# Mutating a minibinder against a Desulfosporosinus acetyltransferase

The target is an acetyltransferase from Desulfosporosinus.

Target sequence: MVEICYLEGGQELLEKVAPLWKSLNEHHQNASKHFSRYYNQITFAKRKEEWLKNIESGKMRIDLVHSKGSYEYIGYCVSICNQNIGEVESIFVGDAYRNMGIGRCLMQRALDWMDQQSVKTKRISVAVGNEQVLKFYQGFGFFPRSVMLEQVSEKLSNLE

Starting binder: SEDDEEVTEADFDALFAAAEAGDQAEADRLFARAARRNDRAKARGDRGAVRFLQRNLRRVIARDPGYRHFEEELFS

Predicted complex (target, then binder):
């Protein structure tokens, strides 16, 4: 029997997120048709720096999950609230633990925390190539509002 | 390193070295391996192994509070 345990904290937990975030970043790199080089170049140190800048006037919440007896973290959710906006910055569940309701629980814990912060708007960004997850977020009431497009530098040289 | 081998002082030295080098994945792997060995030693009544493992696990947790959540599991 696998018992799943959840815990939460602030930025002091970021170093426990790092190995799991690297797994997620590799997934994005492999799934991206046009921007795999971007994911290959981004590091957790750079991502952490960006997150910490965003909480100068806000708060960070990290949820971690482990299976009892394994002593390994198998998933996380990083959330930031700044004034009236809450954002799920990153969420991951290890492949072996998918379809066990863990992602739903992590998401619900993040949303409950954002409610406690009294935010007016909740957001999440979804990487292209990971659109299967959109149905998951729809279950929480998230729908696309706009799409950001970025020009591919290497393709531009070939078009001219 | 293999999970079926005994955990020694050198494994804890490797854990601290990995943490100092910023290899958090390796440090976490070695911690989890030692923690699981501690559970097995407790289950078989090996008081010497438990004493050794828990002494070193406490050293690890003292340096990295991110493992603190496991204390009740480890030391109960």
């Amino acid at each position: 029997m696998v018992e799943i345990c959840y815990l939460e904290g602030g930025q002091e937990l970021l170093e426990k997120v790092a190995p799991l975030w690297k797994s997620l970043n590799e997934h994005h790199q492999n799934a991206s048709k046009h921007f795999s080089r971007y994911y290959n170049q981004i590091t957790f140190a750079k991502r952490k720096e960006e997150w910490l800048k965003n909480i100068e006037s806000g708060k960070m919440r990290i949820d971690l999950v482990h299976s009892k007896g394994s002593y390994e973290y198998i998933g996380y959710c990083v959330s930031i609230c700044n004034q009236n906006i809450g954002e799920v910055e990153s969420i991951f569940v290890g492949d072996a633990y998918r379809n066990m309701g863990i992602g739903r629980c992590l998401m619900q814990r993040a949303l409950d925390w954002m409610d406690q912060q009294s935010v007016k708007t909740k957001r999440i960004s979804v990487a292209v190539g990971n659109e299967q997850v959109l149905k998951f977020y729809q279950g929480f009431g998230f729908f696309p509002r706009s799409v950001m497009l970025e020009q591919v530098s290497e393709k531009l040289s070939n078009l001219e | 390193s293999e999970d079926d081998e005994e955990v020694t002082e050198a494994d804890f030295d490797a854990l601290f070295a990995a943490a100092e080098a910023g290899d958090q994945a390796e440090a976490d792997r070695l911690f989890a391996r030692a923690a699981r060995r501690n559970d097995r030693a407790k289950a078989r009544g090996d008081r010497g192994a438990v004493r050794f493992l828990q002494r070193n696990l406490r050293r690890v947790i003292a340096r990295d509070p991110g493992y603190r959540h496991f204390e009740e599991e480890l030391f109960s």

All structures and changes in binding described here come from computation, not measurement.

## Helices 2 and 4 and their surroundings

Step 1 is G66D+E73Y. The binder's Gly66 makes a backbone hydrogen bond to target Tyr73, while its Glu73 bonds to the backbone of target Gly69 and rests on Tyr71. Carrying both mutations, the modelled complex appears far less stable than the starting one, which remains the current lead. Asp66 touches target Lys16 and the new tyrosine meets Lys68 and Tyr71, but both hydrogen bonds are gone, which may explain the drop.

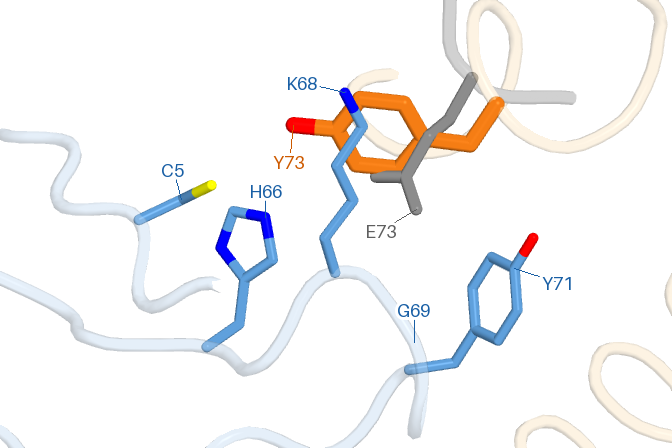
E73Y beside target His66, Lys68, Gly69 and Tyr71, with the old side chain gray, the new one orange and the target's residues blue. Dashes in these pictures mark polar contacts in a single prediction; only those that persist from model to model count as bonds in the text.

Step 2 is Q24F+Y67L. Binder Gln24 lies against target Pro19, and binder Tyr67 touches and hydrogen-bonds to target Lys16. In this binder, the pair is predicted to boost binding, and it becomes the current lead. Phe24 now meets target Glu15, while Leu67 keeps contact with Lys16. Leucine may suit the lysine's greasy stem, though the two mutations cannot be judged separately.

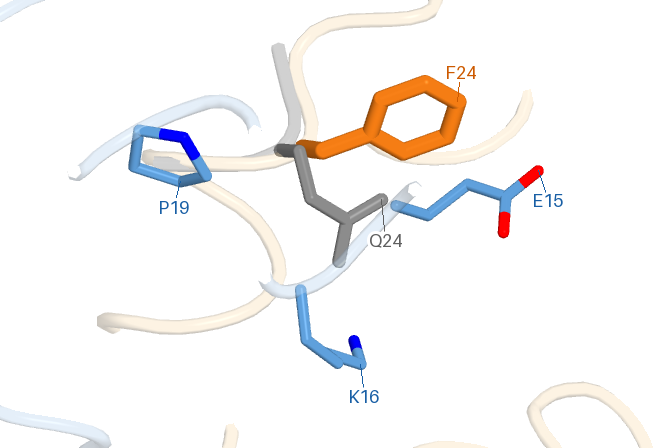
Q24F near target Glu15, Lys16 and Pro19.

Step 3 is F70L+L74I. Binder Phe70 sits against target His66, Tyr71 and Tyr73, and binder Leu74 against Tyr71. The pair is a large predicted loss for binding and is dropped. Both new residues reach only Tyr71, and binder Ala32 and Arg36 lose contacts too. Leucine is probably too small to span three target rings.

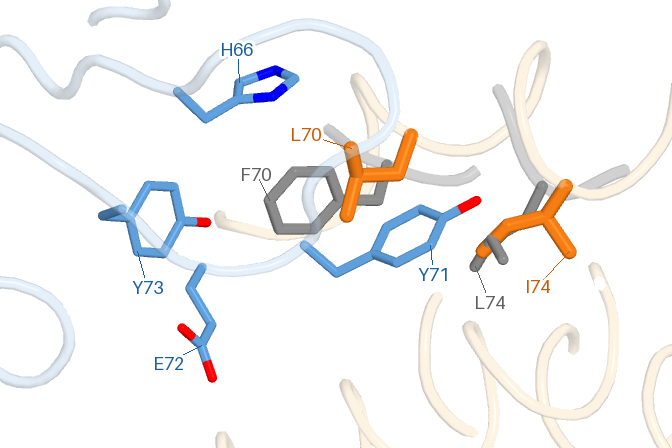
F70L+L74I with target His66, Tyr71 and Tyr73.

Step 4 is D64Q+H69D. The binder's loop residue Asp64 forms a salt bridge with target Lys16, and its His69 touches target Leu7. It would seem that these mutations leave predicted affinity much lower, so the current lead stands. No reliable bound arrangement emerges. Removing a charge pair and putting a carboxylate beside a leucine could each be costly.

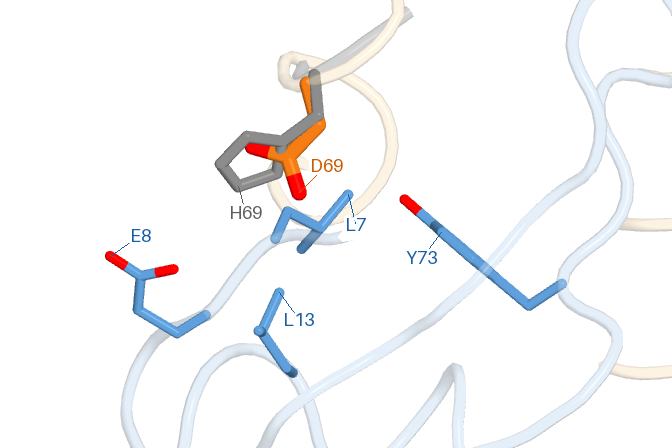
H69D overlaid on the earlier design's pose, near target Leu7, Leu13 and Tyr73.

Step 5 is A49R, at a helix 3 position with no consistent target contact. Carrying it, the binder is predicted to be about as strong as the current lead, and it is not kept. The arginine finds no lasting partner either, presumably being too far away.

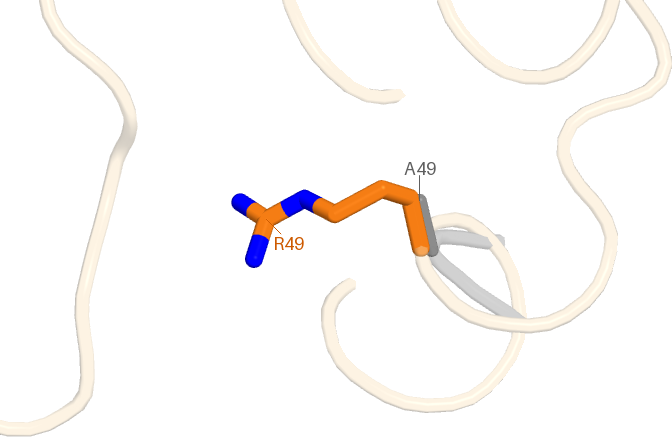
A49R, with no target residue close enough to draw.

## The side facing target Lys16

Step 6 is D28L. Binder Asp28, on helix 2, touches target Lys16 and forms a salt bridge with it. Carrying D28L, the modelled complex appears more stable than the current lead, and it takes over. Leu28 covers target Lys16 and Pro19. Binder His69 gains contact and a hydrogen bond with target Tyr73, while binder Gly66 loses its bond to that residue. Nonpolar packing apparently outweighs this salt bridge, perhaps because Asp64 still pairs with the lysine.

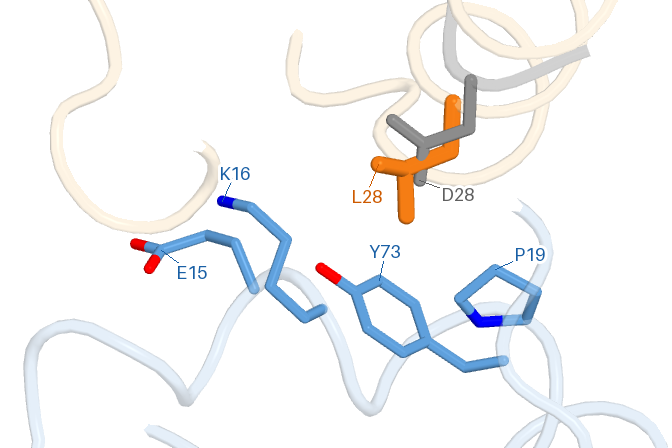
D28L among target Glu15, Lys16, Pro19 and Tyr73.

Step 7 is F24Q+R63A+G66V. Binder Phe24 touches target Glu15, binder Arg63 has no regular partner, and binder Gly66 only grazes target Glu12, Leu13, Lys16 and Tyr73. The trio is predicted to boost binding and becomes the current lead. The restored Gln24 touches target Glu15 and Pro19 and hydrogen-bonds to Lys16, while Ala63 stays out of contact. Val66 settles against target Glu12, Leu13 and Lys16, plausibly filling space that glycine leaves empty.

Elsewhere, binder Leu28 trades target Pro19 for Tyr73, binder Leu67 also reaches that tyrosine, and binder Glu73 bonds to target His66. No single mutation can take the credit.

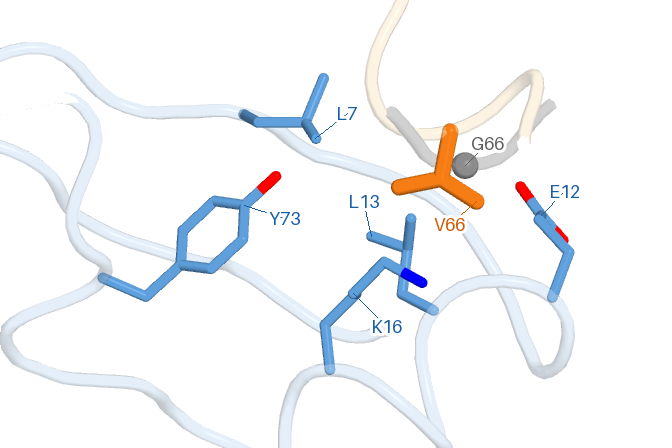
G66V facing target Glu12, Leu13, Lys16 and Tyr73.

## The target's Tyr71 loop and the residues flanking it

Step 8 is E73S. Binder Glu73 hydrogen-bonds to target His66 and the Gly69 backbone, and touches Lys68 and Tyr71. E73S is roughly binding-neutral in the prediction and is not adopted. Serine keeps only the Tyr71 contact, so the glutamate's hydrogen bonds seem to add little, perhaps because water can replace them.

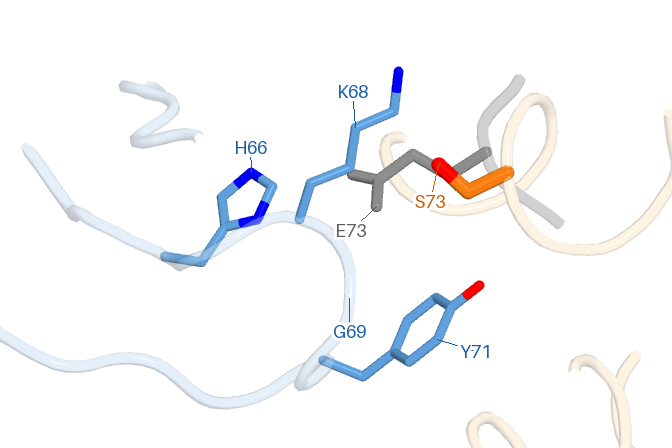
E73S near target His66, Lys68, Gly69 and Tyr71.

Step 9 is D64E+F70E, altering the binder's salt bridge to target Lys16 and its ring against target His66, Tyr71 and Tyr73. Predicted affinity comes out much lower, and the pair is discarded. The model cannot place this binder with any certainty. Since position 64 keeps its charge, burying a carboxylate among the rings is the likelier problem, although glutamate's extra length at 64 could also matter.

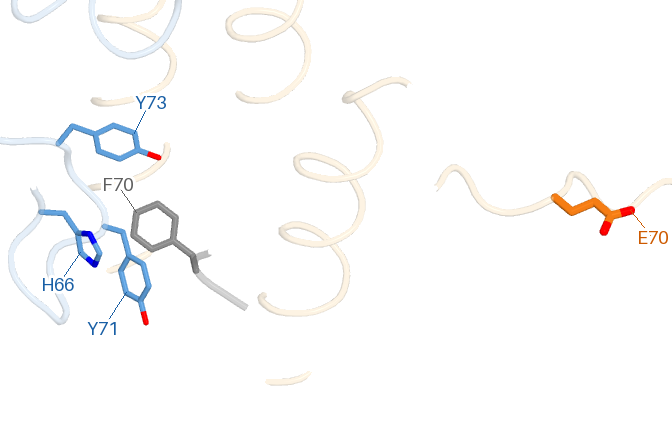
F70E overlaid on the earlier design's pose, with target His66, Tyr71 and Tyr73.

Step 10 is Q24N+R36N. Binder Gln24 touches target Glu15 and Pro19 and bonds to Lys16. Binder Arg36 lies along target Ser70 and Tyr71, bonds to the Ser70 backbone and forms a salt bridge with Glu72. Carrying the pair, the binder is predicted to be weaker than the current lead, which stays. Asn24 makes just a hydrogen bond to Glu15, and Asn36 hardly reaches the loop. Both look too short for the original contacts.

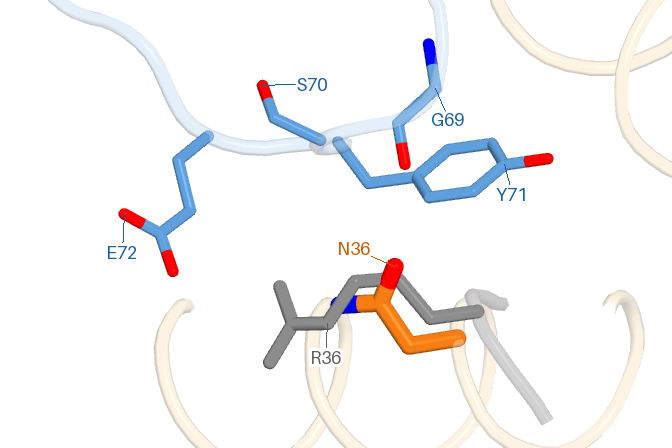
R36N by target Gly69, Ser70, Tyr71 and Glu72.

Step 11 is A35V+D39L+L74H. All three original binder residues touch target Tyr71, and Asp39 also hydrogen-bonds to it. The modelled complex appears far less stable than the current lead and is set aside. With no dependable pose, I can only infer that added bulk, a lost hydrogen bond or a more polar neighbour spoils the tyrosine's pocket.

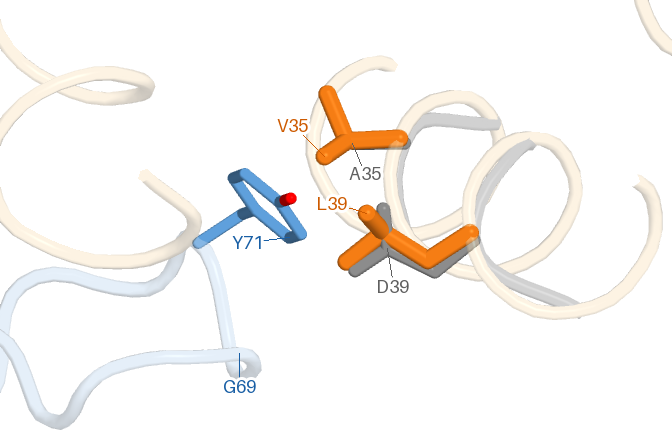
D39L and A35V overlaid on the earlier design's pose, near target Gly69 and Tyr71.

Step 12 is L28Y, replacing the binder leucine that contacts target Lys16 and Tyr73. In this binder, L28Y sharply reduces predicted binding, so leucine stays. Tyr28 lies against target Tyr71, Glu72 and Tyr73 and bonds to the Tyr71 backbone. However, it leaves Lys16, and binder Gln24 loses its hydrogen bond to that lysine. The ring seems too large to sit where leucine does, and its new contacts do not compensate.

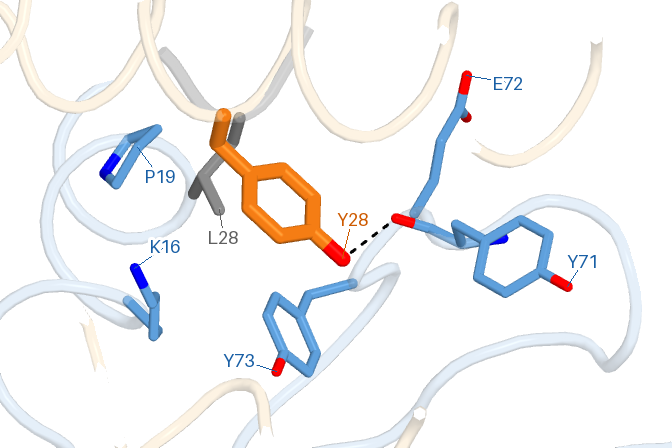
L28Y with target Lys16, Tyr71, Glu72 and Tyr73.

Step 13 is A32M+D64F+V66F. Binder Ala32 touches target Tyr71 and Glu72, Asp64 pairs with target Lys16, and Val66 meets target Glu12, Leu13 and Lys16. The set is a heavy predicted loss for binding and is not kept. No convincing complex forms, possibly because three larger side chains crowd the interface while a salt bridge disappears.

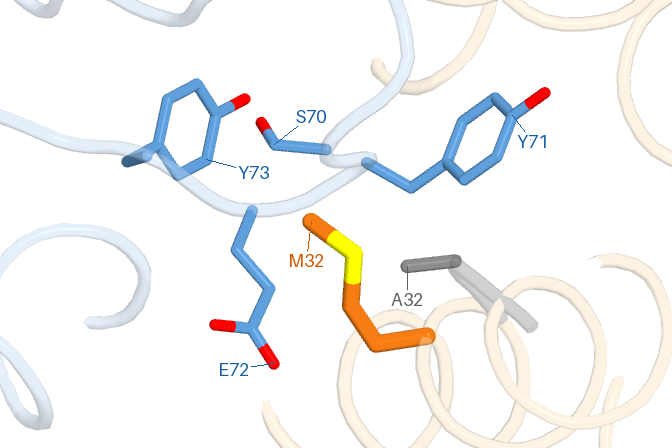
A32M beside target Ser70, Tyr71, Glu72 and Tyr73.

Step 14 is D39P+E73L. Binder Asp39 hydrogen-bonds to target Tyr71, and binder Glu73 to target His66 and Gly69. It would seem that the pair leaves predicted affinity far lower, so the current lead holds. Pro39 has no stable contact, and Leu73 touches target Lys68 and Tyr71 without hydrogen bonds. Since serine is tolerated at 73, I suspect the proline, which gives up the Tyr71 bond and may distort helix 2.

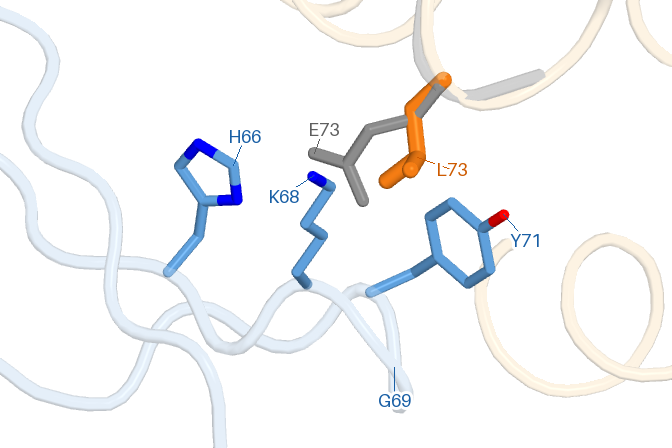
E73L near target His66, Lys68, Gly69 and Tyr71.

Step 15 is L28F+R36Q. Binder Leu28 contacts target Lys16 and Tyr73, while binder Arg36 grips target Ser70, Tyr71 and Glu72. The variant is predicted to be a much weaker binder than the current lead and is dropped. Phe28 shifts from Lys16 toward Tyr71 and Glu72, as tyrosine does. Gln36 keeps only the Ser70 backbone bond, so a misfitting ring and a lost salt bridge may both contribute.

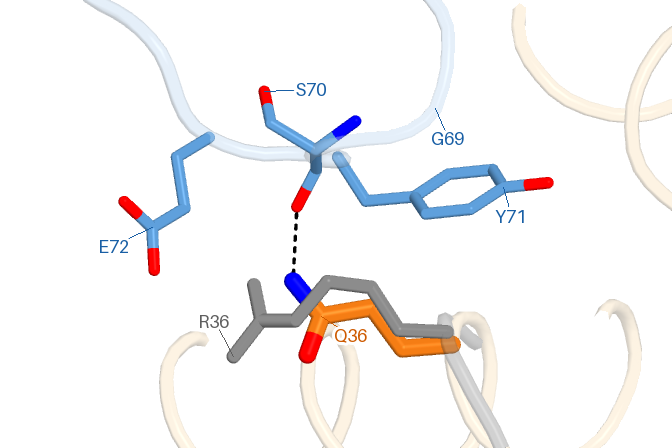
R36Q by target Ser70, Tyr71 and Glu72.

Step 16 is F70Q+L74N. Both original binder residues rest on target Tyr71, with Phe70 also reaching His66 and Tyr73. The modelled complex appears much less stable than the current lead, which is retained. The binder's placement is uncertain, probably because polar amides are poor substitutes for nonpolar cover over these rings.

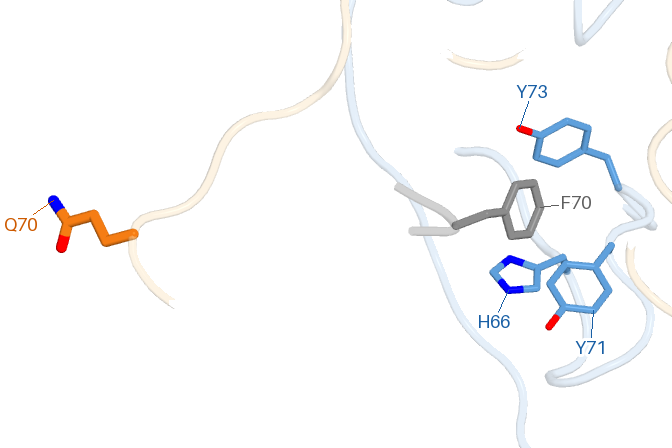
F70Q overlaid on the earlier design's pose, with target His66, Tyr71 and Tyr73.

Step 17 is L28Y+A35F+F70Y. Binder Leu28 touches target Lys16 and Tyr73, Ala35 touches target Tyr71, and Phe70 spans the target's three rings. The trio greatly reduces predicted binding and is discarded, yielding no trustworthy pose. L28Y is already damaging alone, so this says little about the other two.

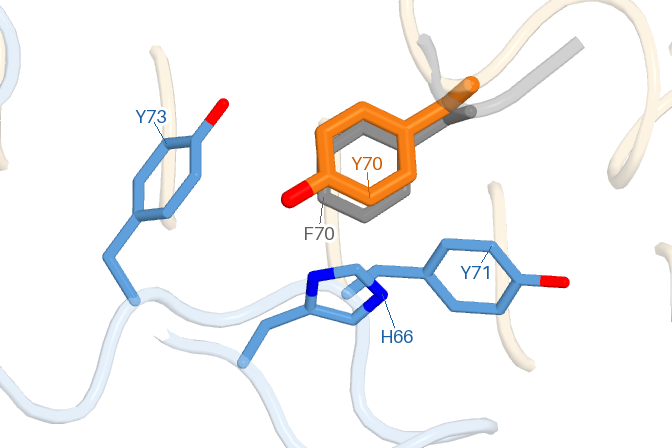
F70Y overlaid on the earlier design's pose, with target His66, Tyr71 and Tyr73.

## Along the target helix from Glu12 to Pro19

Step 18 is A25I+V66Y. Binder Ala25 touches target Pro19, and binder Val66 meets target Glu12, Leu13 and Lys16. The pair is a predicted loss for binding and is not carried forward. Ile25 extends to target Ala18 and Lys22, but Tyr66 misses Lys16, and binder Leu28 and Leu67 both lose target Tyr73. Extra bulk may be nudging the binder out of position.

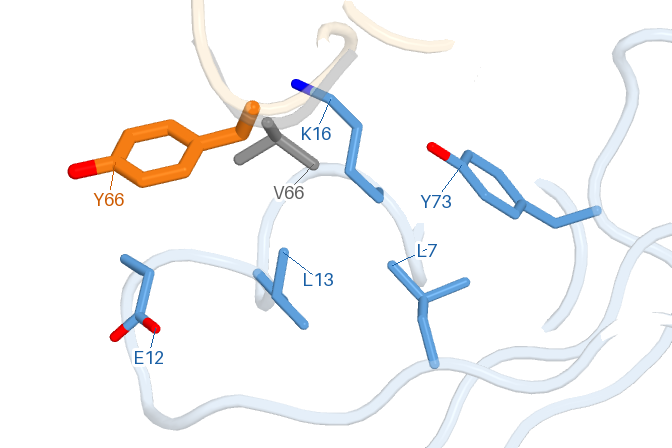
V66Y near target Glu12, Leu13, Lys16 and Tyr73.

Step 19 is A25K, changing the binder alanine that rests on target Pro19. It would seem that A25K leaves predicted affinity about where it was, so the current lead is unchanged. Lysine keeps the same contact, its charged tip presumably pointing into solvent.

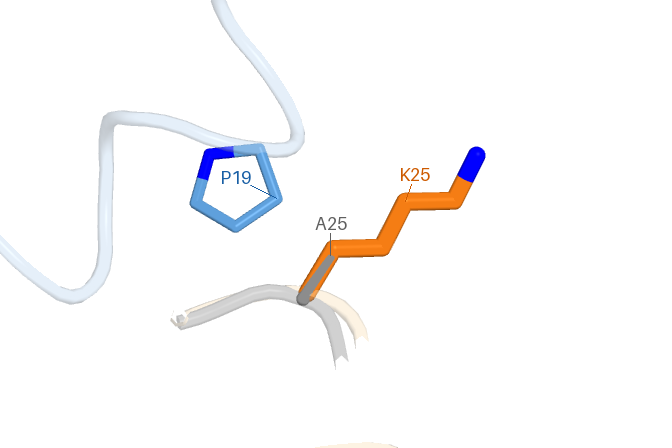
A25K next to target Pro19.

## What this target wants from a binder

The best design is the one from step 7, which differs from the start by D28L+R63A+G66V+Y67L and is predicted to bind far better.

Final binder: SEDDEEVTEADFDALFAAAEAGDQAEALRLFARAARRNDRAKARGDRGAVRFLQRNLRRVIAADPVLRHFEEELFS

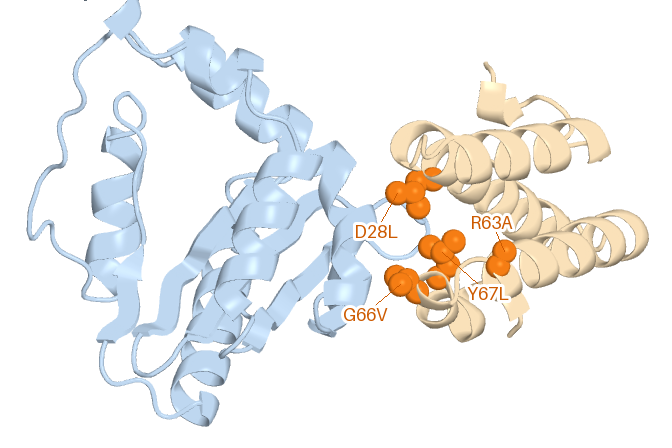
The whole final complex, with the target pale blue, the binder pale orange and the side chains that differ from the start as orange spheres.

Around target Lys16 and Tyr73, the predictions favor medium-sized aliphatic side chains: binder Leu28, Val66 and Leu67, with Gln24 and Asp64 as polar partners for the lysine and His69 bonding to the tyrosine. Of the changes here, only Leu28 shows its benefit in isolation.

Around target Tyr71, they favor keeping binder Phe70 and Leu74 for nonpolar packing, small alanines at 32 and 35, Asp39 as a hydrogen-bond partner, and a long, positive Arg36 reaching target Glu72. This evidence comes from combined mutations, so it supports the arrangement more firmly than any one residue.

The binder tolerates Lys25, Arg49 and Ser73 without predicted gain. The predictions argue against aromatic rings at 28 and, less directly, against rings at 66, smaller or polar residues at 70, shorter neutral ones at 36, and giving up Asp39 or Asp64.